# Shaping an antibody Fv against a PCI domain-containing protein

The target is a PCI domain-containing protein from Bacillales.

Target sequence: MEKELLYQRVQSMIISSAKKPKYSALSTVKIADLFGVKPDIIEDMLQELINEGRLRKDKLTEAPNYEVYSLP

Starting Fv, numbered sequentially along each chain: VH: EVQLVESGGGLVQPGGSLRLSCAASGFTISDYYMHWVRQAPGKGLEWVAYIYPSRGWIYYADSVKGRFTISADTSKNTAYLQMNSLRAEDTAVYYCARVEVKKIGGFYDYSGMDYWGQGTLVTVSS VL: DIQMTQSPSSLSASVGDRVTITCRASQSVSSYLAWYQQKPGKAPKLLIYSASTLHSGVPSRFSGSRSGTDFTLTISSLQPEDFATYYCQQSYYRRDTFGQGTKVEIK

Predicted structure:
């Protein structure tokens, strides 16, 4: 339910990226606003998706070293 | 030992203002949700607001949004509730409470409101 | 806003009774549900968090369970110190919500 909707939203954001390879820097607070839940619940759902192999999380090597998400 | 001590309650006229303080000891408020919860005489508990100081997360109940402001001063280990445009229905005992949030195995674990202050009475009356 | 509906609003019971209190969420809160005990003139005390995790120092006669949007607090054998008002509380959504309370009285 909420995790699958989150996945679909994040997947859409990544696919829409002009980057090669594709990634997105997510605003957890803005996503939390959209779903009406606390931001750290969004962070937990994203971590679950990573653990399931459905998302990847990386840290960019250039300052300010943003955390970004991509599809495996 | 963990303690929370509220202060600043009192009698105020409708339309007036009060500032409540929640002084914390035995822990550092930076990485805790700090909540205000109120209880009108003879009534149940009503959540008012919270702040998570290190992340800057702040949310309000609809009944107080726009009139109340929650804040924290981590150097004084104290949370505050500025209450403006007070109404008779704001009459209540105001409690502060904390929620510990730990990250275990990459996931957040919430403790519930494990410590509460003694409460401070706010009376809004002509 | 999400509504948390407790039932019953009050009950009378004797020492030794098994007491069950229900809290129903109007929509899913996952397991982000806590139970509190409050005695007159006192601040609430945490009993259970994460739907079923017993808070440190709380007697084992207290337990919590979840079935979908229905949550249950059970006191397996009521003791004299357990006469109080009990509240459930969800912490899943942006705005926390308490149930209206259940008063447990001596019969």
């Amino acid at each position: 339910m909420e995790k699958e909707l989150l996945y679909q939203r994040v997947q859409s954001m990544i696919i829409s990226s002009a980057k090669k390879p594709k990634y997105s820097a997510l605003s957890t607070v803005k996503i939390a606003d959209l779903f009406g839940v606390k931001p750290d619940i969004i962070e937990d759902m994203l971590q679950e998706l990573i653990n399931e192999g459905r998302l990847r999380k990386d840290k960019l090597t250039e300052a300010p070293n943003y955390e970004v998400y991509s599809l495996p | 030992e963990v303690q929370l001590v509220e202060s600043g309650g009192g009698l105020v006229q409708p339309g007036g203002s009060l500032r409540l303080s929640c002084a914390a000891s035995g822990f550092t408020i930076s990485d805790y949700y700090m909540h205000w919860v109120r209880q009108a005489p003879g009534k149940g508990l009503e959540w008012v607001a919270y702040i998570y100081p290190s992340r800057g997360w702040i949310y309000y109940a609809d009944s107080v949004k726009g009139r109340f402001t929650i804040s924290a001063d981590t150097s004084k280990n104290t949370a505050y509730l500025q209450m403006n445009s007070l109404r008779a229905e704001d009459t209540a005992v105001y409690y502060c409470a904390r929620v510990e949030v730990k990250k275990i195995g990459g996931f957040y674990d919430y403790s519930g409101m494990d410590y509460w202050g003694q409460g401070t009475l706010v009376t809004v009356s002509s | 806003d999400i509504q948390m509906t407790q039932s019953p609003s009050s009950l009378s019971a004797s020492v030794g009774d098994r007491v069950t209190i229900t809290c129903r969420a109007s929509q899913s809160v996952s397991s982000y549900l806590a139970w509190y005990q409050q005695k007159p003139g006192k601040a609430p005390k945490l009993l259970i968090y994460s739907a079923s995790t017993l808070h440190s120092g709380v007697p084992s006669r207290f337990s919590g369970s979840r079935s979908g949007t229905d949550f249950t607090l059970t006191i397996s054998s009521l003791q004299p110190e357990d006469f109080a008002t009990y509240y459930c509380q969800q912490s899943y959504y942006r705005r926390d919500t308490f149930g209206q309370g259940t008063k447990v009285e001596i019969k």

Every structure and binding outcome described here is a computer prediction, not a measurement.

## Aromatic residues across the interface

In the starting Fv, our first working design, VH Tyr108 lies against the target's Asp40, Glu43 and Asp44, hydrogen bonding to Glu43 and, through the backbone, to Asp44. What does swapping Tyr108 to Lys do?

Result: Predicted binding is about the same, so Tyr stays. Lys forms a salt bridge with Glu43 but gives up the Asp44 backbone bond, and VH Phe107 loses the target's Gln47. The added charge probably just offsets these losses.

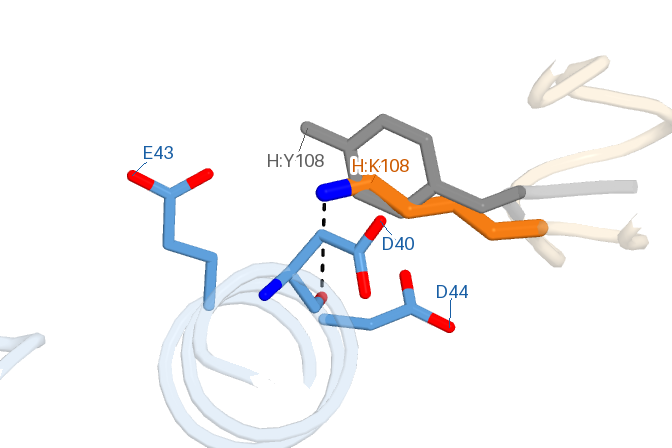
VH Tyr108 to Lys beside Asp40, Glu43 and Asp44, with the old side chain gray, the new one orange and the target's residues blue. Each close-up shows one of several predicted models, with close polar atoms joined by dashes; the text follows the consensus of the predictions, so the two can differ.

VH Tyr50 rests against the target's Lys38. How does Tyr50 to Asp fare?

Result: Predicted binding is weaker, and the swap is dropped. The complex cannot be placed reliably, so contacts offer no explanation. Possibly a ring shelters the lysine's long stem in a way that a short acid cannot.

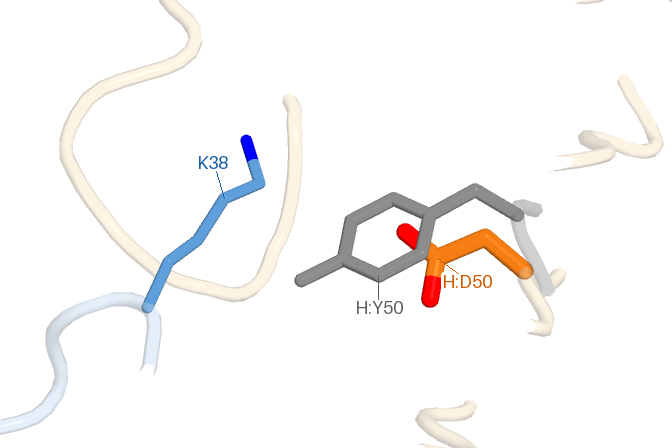
VH Tyr50 to Asp near the target's Lys38.

VL Tyr93 touches the target's Val37 and makes a backbone hydrogen bond to Lys38. What follows from Tyr93 to Arg?

Result: Computed binding goes down, and Tyr remains. The variant's position on the target is uncertain, but a positive charge may be a poor neighbor for a valine and a lysine.

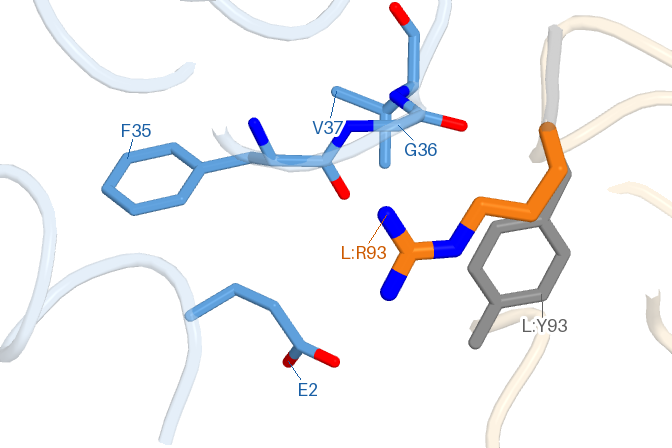
VL Tyr93 to Arg, laid onto the earlier pose, with the target's Glu2, Phe35, Gly36 and Val37.

VH Trp57 covers the target's Pro39 and Asp40. What happens with Trp57 to Arg?

Result: The swap is predicted to be deleterious and is set aside. No dependable arrangement emerges. Proline often stacks well against aromatic rings, so the flat indole may be worth more than a charge near Asp40.

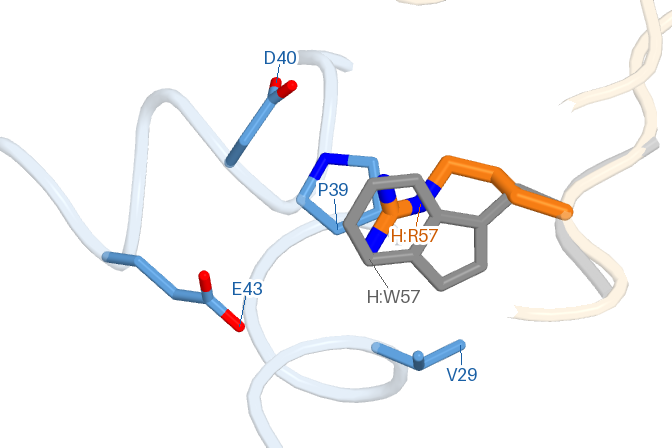
VH Trp57 to Arg, laid onto the earlier pose, with the target's Val29, Pro39, Asp40 and Glu43.

VH Tyr59 grazes the target's Asp33 and Pro39, while VH Phe107 lies along Asp44, Gln47 and Glu48. VL Tyr92 touches the target's Val37 and Ile41 and pairs backbones with Lys38. What if one variant combines Tyr59 to Phe, Phe107 to Asp and Tyr92 to Arg?

Result: A predicted loss leaves the working design unchanged. The binding geometry is unclear, and no single swap can be blamed. An acid facing acids and a charge facing hydrophobic residues are both plausible costs.

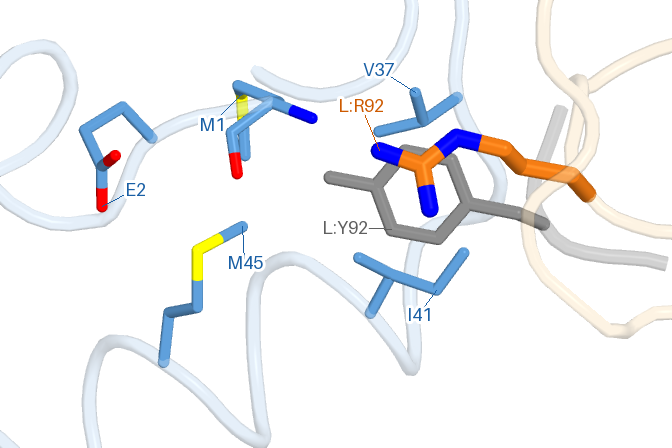
VL Tyr92 to Arg with the target's Met1, Glu2, Val37, Ile41 and Met45.

## CDR-H3 at the acidic helix, CDR-L3 around Lys38

Back at VH 108, Tyr spans the target's Asp40, Glu43 and Asp44. How does Tyr108 to His compare?

Result: Predicted binding is stronger, and this variant becomes the working design. His keeps the packing and the Asp44 backbone bond, and trades the Glu43 hydrogen bond for bonds to Asp40 and Asp44. VH Arg55 also gains a salt bridge with Asp40. Ring nitrogens that donate hydrogen bonds likely suit this acidic patch.

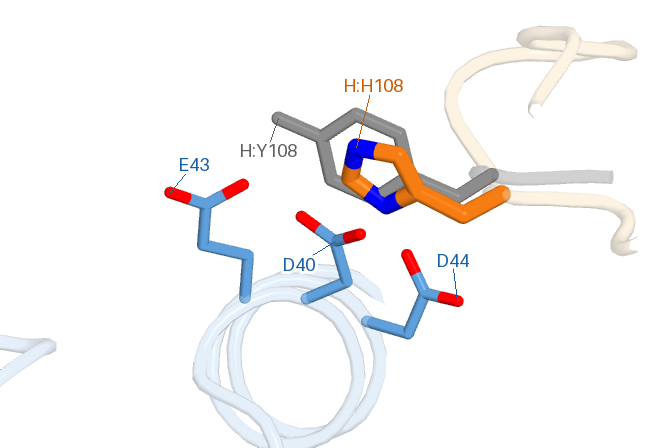
VH Tyr108 to His beside the target's Asp40, Glu43 and Asp44.

VL Tyr92 now hydrogen bonds to the target's Glu2, besides touching Val37 and Ile41 and pairing with the Lys38 backbone. What does Tyr92 to Gln bring?

Result: Predicted affinity is lower, so Tyr stays. Gln keeps Ile41 and Lys38 and bonds to the backbone of the target's Met1, but leaves Glu2 and Val37. VH Arg55 and His108 also lose their bonds to Asp40. New polar contacts apparently do not replace the ring's coverage.

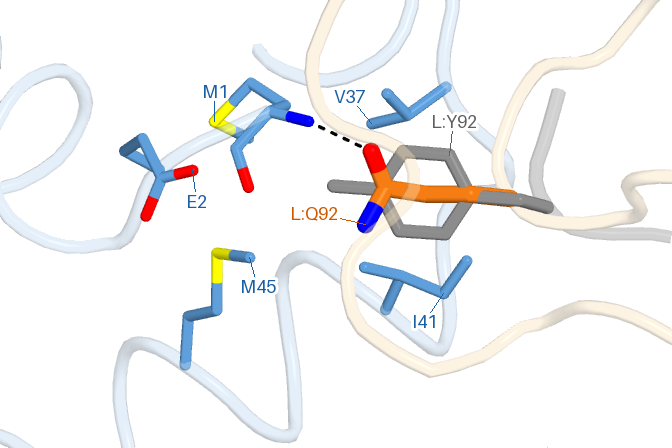
VL Tyr92 to Gln with the target's Met1, Glu2, Val37, Ile41 and Met45.

With the same ring back against the target's Glu2, Val37 and Ile41, what about VL Tyr92 to Ile?

Result: Computed binding goes down, and this swap is discarded too. Ile retains only Ile41 and the Lys38 backbone bond, and the same VH bonds to Asp40 disappear. Hydrophobicity alone seems insufficient without tyrosine's reach.

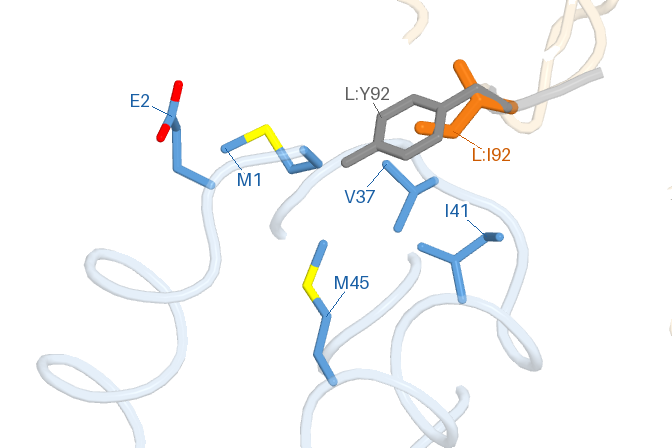
VL Tyr92 to Ile with the target's Met1, Glu2, Val37, Ile41 and Met45.

VL Asp96 forms a salt bridge with the target's Lys38. What is the effect of Asp96 to Tyr?

Result: The predicted loss is large, and Asp is retained. The variant has no trustworthy placement on the target. Lys38 is surrounded by binder residues, and removing its countercharge there is probably costly, as added bulk may be.

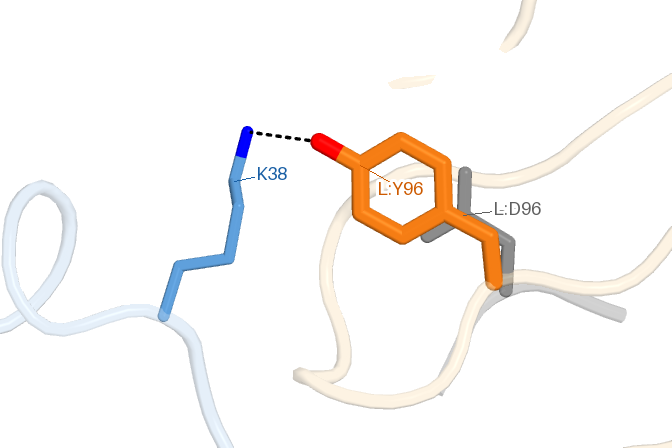
VL Asp96 to Tyr near the target's Lys38.

VL Ser91 uses its backbone to hydrogen bond to the target's Lys38. How does Ser91 to Tyr turn out?

Result: The swap is predicted to be neutral and is not adopted. The bond persists, and the ring adds no target contact, which likely explains the tolerance. VH Arg55 loses its bridge to Asp40, suggesting that this link matters little.

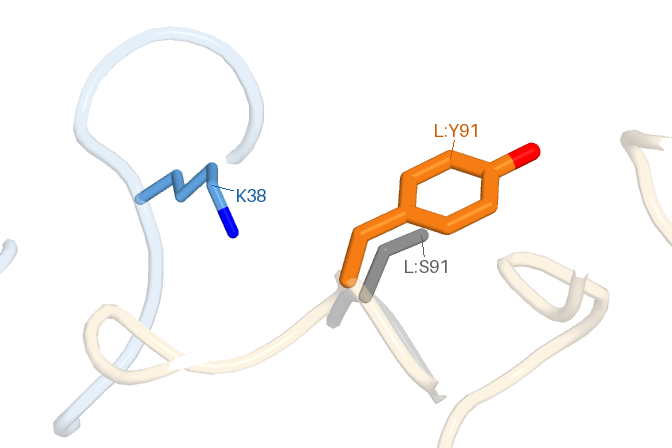
VL Ser91 to Tyr near the target's Lys38.

VH Phe107 lies along the target's Asp44, Gln47 and Glu48. What comes of Phe107 to Asn?

Result: Predicted binding holds about level, and Phe stays. Asn touches only Asp44, while the bonds from VH Arg55 and His108 to Asp40 and from VL Tyr92 to Glu2 vanish. These contacts do not explain the outcome, unless they contribute little.

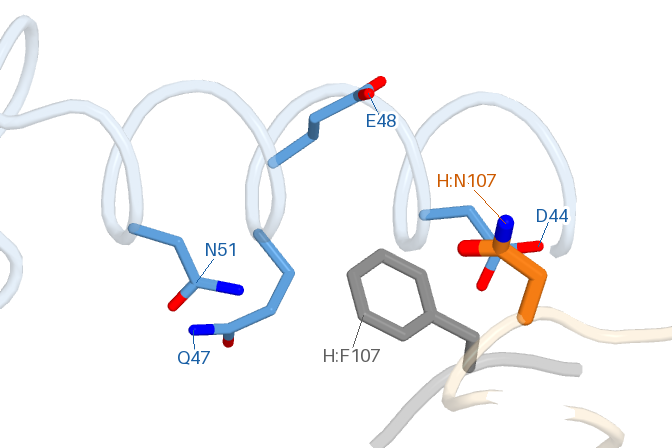
VH Phe107 to Asn with the target's Asp44, Gln47, Glu48 and Asn51.

## The edges of the interface

VL Arg94 forms a salt bridge with the target's Asp33 and pairs backbones with Gly36. What does Arg94 to Leu do?

Result: Computed binding goes up, and Leu joins the working design. The salt bridge is gone, but the Gly36 bond survives and Leu nestles against Ala32, Gly36 and Val37. Elsewhere, VH Tyr59 settles against Pro39, and VH His108 shifts its Asp40 bond to that residue's backbone. Covering a nonpolar patch is probably worth more here than an ion pair that competes with water.

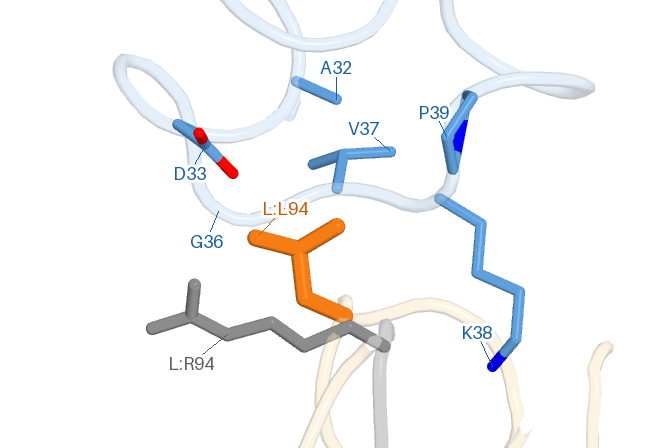
VL Arg94 to Leu with the target's Ala32, Asp33, Gly36 and Val37.

VH Phe107 now touches just the target's Asp44 and Glu48. How does Phe107 to Leu compare?

Result: Predicted affinity is essentially unchanged, so Phe remains. Leu, like Asn, reaches only Asp44. With both polar and nonpolar replacements tolerated, the ring seems to add little.

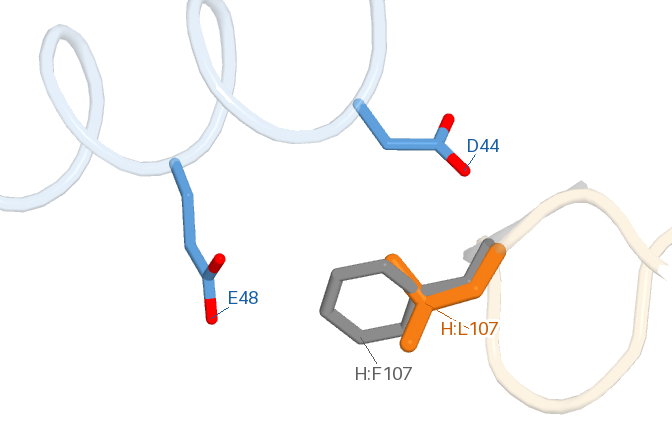
VH Phe107 to Leu with the target's Asp44 and Glu48.

VL Leu94 sits against the target's Ala32, Gly36 and Val37. What happens with Leu94 to Tyr?

Result: Predicted binding is weaker, and Leu is kept. Tyr preserves the Gly36 backbone bond but lies against Asp33 and Gly36, leaving Ala32 and Val37. Like Arg, it may be too long to tuck into the nonpolar patch.

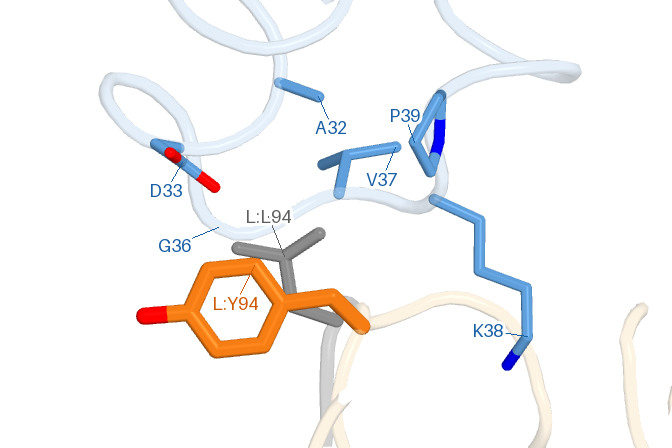
VL Leu94 to Tyr with the target's Ala32, Asp33, Gly36 and Val37.

## The loops around Lys38 and Asp40

VH Tyr50 rests against the target's Lys38, VH Arg55 bridges to Glu43, and VL Tyr32 touches Ile41. What follows from Tyr50 to Asp, Arg55 to Ser and Tyr32 to Gln together?

Result: Computed binding goes down sharply, and none is kept. Asp50 only brushes Lys38, forming no salt bridge, Ser55 has no lasting contact, and Gln32 hardly reaches Ile41. VH Tyr33 also slips off Lys38. Asp50 was deleterious alone in the starting design, and the other swaps may add to that cost.

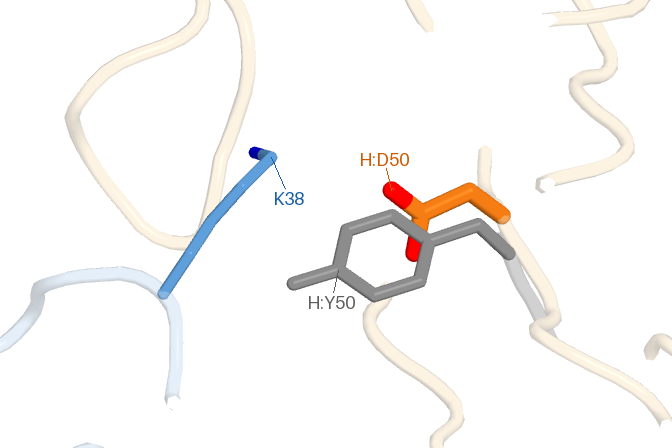
VH Tyr50 to Asp near the target's Lys38.

VL Ser91, Tyr92 and Tyr93 all make backbone hydrogen bonds to the target's Lys38. Tyr92 also touches Val37 and Ile41, and Tyr93 touches Gly36 and Val37. What of Ser91 to His, Tyr92 to Gly and Tyr93 to Phe in one variant?

Result: Predicted affinity is much lower, and the working design stands. The backbone bonds survive, but Gly92 offers no packing and Phe93 leaves Val37. Lost cover and glycine's flexibility are likely causes, in keeping with earlier swaps at VL 92, though this variant cannot separate the three.

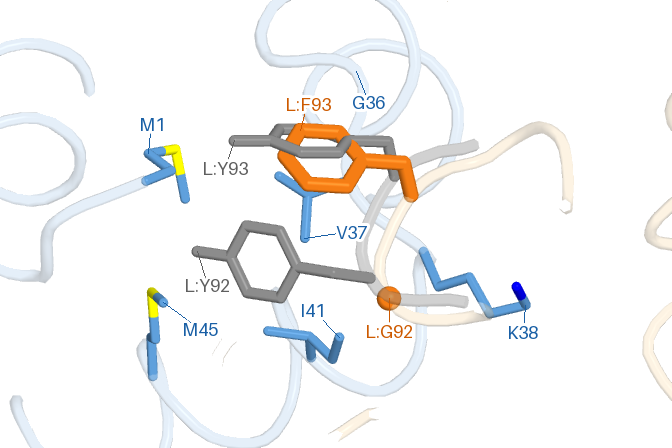
VL Tyr92 to Gly and Tyr93 to Phe with the target's Gly36, Val37, Lys38 and Ile41.

VH Tyr50 lies against the target's Lys38, VH Val101 skims Asp40, and VL Leu94 covers Ala32, Gly36 and Val37. How do Tyr50 to Arg, Val101 to Thr and Leu94 to Val fare together?

Result: The combination is predicted to be deleterious and is dropped. Arg50 brings a positive charge close to Lys38, which VH Tyr33 no longer touches. Thr101 stays marginal, and Val94 falls short of Ala32. Repulsion and reduced packing could both contribute.

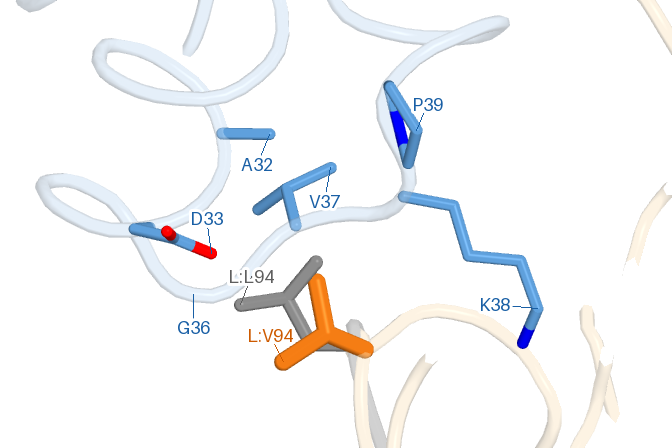
VL Leu94 to Val with the target's Ala32, Gly36 and Val37.

VH Tyr33 touches the target's Lys38, and VH Tyr110 touches Lys38, Asp40 and Ile41; both hydrogen bond to Asp40. VH His108 bonds to Asp44 and the Asp40 backbone. What happens with Tyr33 to Lys, His108 to Trp and Tyr110 to Ile?

Result: There is a predicted gain, and all three swaps are carried forward. Lys33 forms a salt bridge with Asp40, while Ile110 touches only Asp40. Trp108 spans Asp40, Glu43 and Asp44, hydrogen bonding to Glu43 and keeping the Asp44 backbone bond. VH Lys103 gains a bridge to Glu43. Better charge matching and broad ring packing may both help, but no swap can be credited individually.

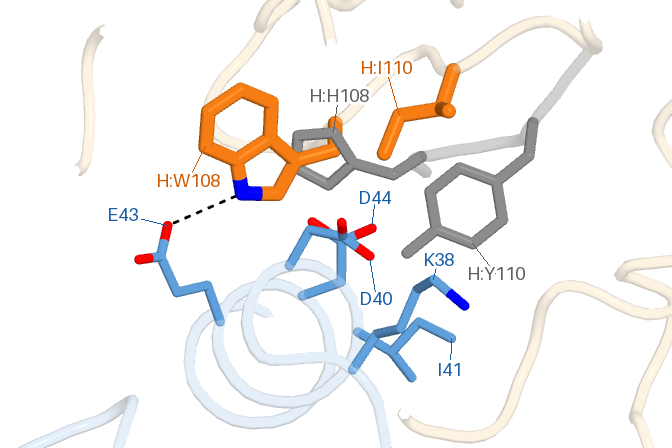
VH His108 to Trp and Tyr110 to Ile with the target's Lys38, Asp40, Ile41, Glu43 and Asp44.

## What the target wants from a binder

That variant is the best overall, carrying VH Lys33, Trp108 and Ile110 and VL Leu94. Its predicted binding is much stronger than the starting design's, and its modelled interface is moderately confident.

Final Fv: VH: EVQLVESGGGLVQPGGSLRLSCAASGFTISDYKMHWVRQAPGKGLEWVAYIYPSRGWIYYADSVKGRFTISADTSKNTAYLQMNSLRAEDTAVYYCARVEVKKIGGFWDISGMDYWGQGTLVTVSS VL: DIQMTQSPSSLSASVGDRVTITCRASQSVSSYLAWYQQKPGKAPKLLIYSASTLHSGVPSRFSGSRSGTDFTLTISSLQPEDFATYYCQQSYYLRDTFGQGTKVEIK

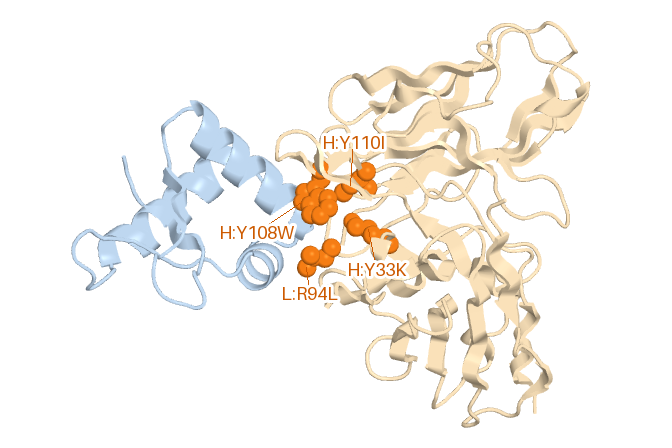
The whole final complex, with the target pale blue, the binder pale orange and side chains that differ from the start as orange spheres.

Around the target's Lys38, the predictions favor an acid at VL 96, backbone hydrogen bonds from VL 91 to 93, and Tyr at VH 50. For the nonpolar surfaces nearby, they favor Tyr at VL 92 over Val37 and Ile41, Tyr at VL 93, Trp at VH 57 over Pro39, and a medium-sized aliphatic residue, Leu, at VL 94 against Ala32 and Val37.

At the target's Asp40, Glu43 and Asp44, they favor a ring with a nitrogen donor at VH 108, flanked by positive charges such as VH Lys33, Arg55 and Lys103. Support for Lys33, Trp108 and Ile110 applies only to the group. VH 107 and VL 91 appear more forgiving.

The predictions argue against replacing VL Asp96 with a bulky neutral residue, shrinking VL Tyr92, or putting a long side chain at VL 94. They also disfavor trading the rings at VH 50, VH 57 or VL 93 for charges, even when an opposite charge lies nearby on the target.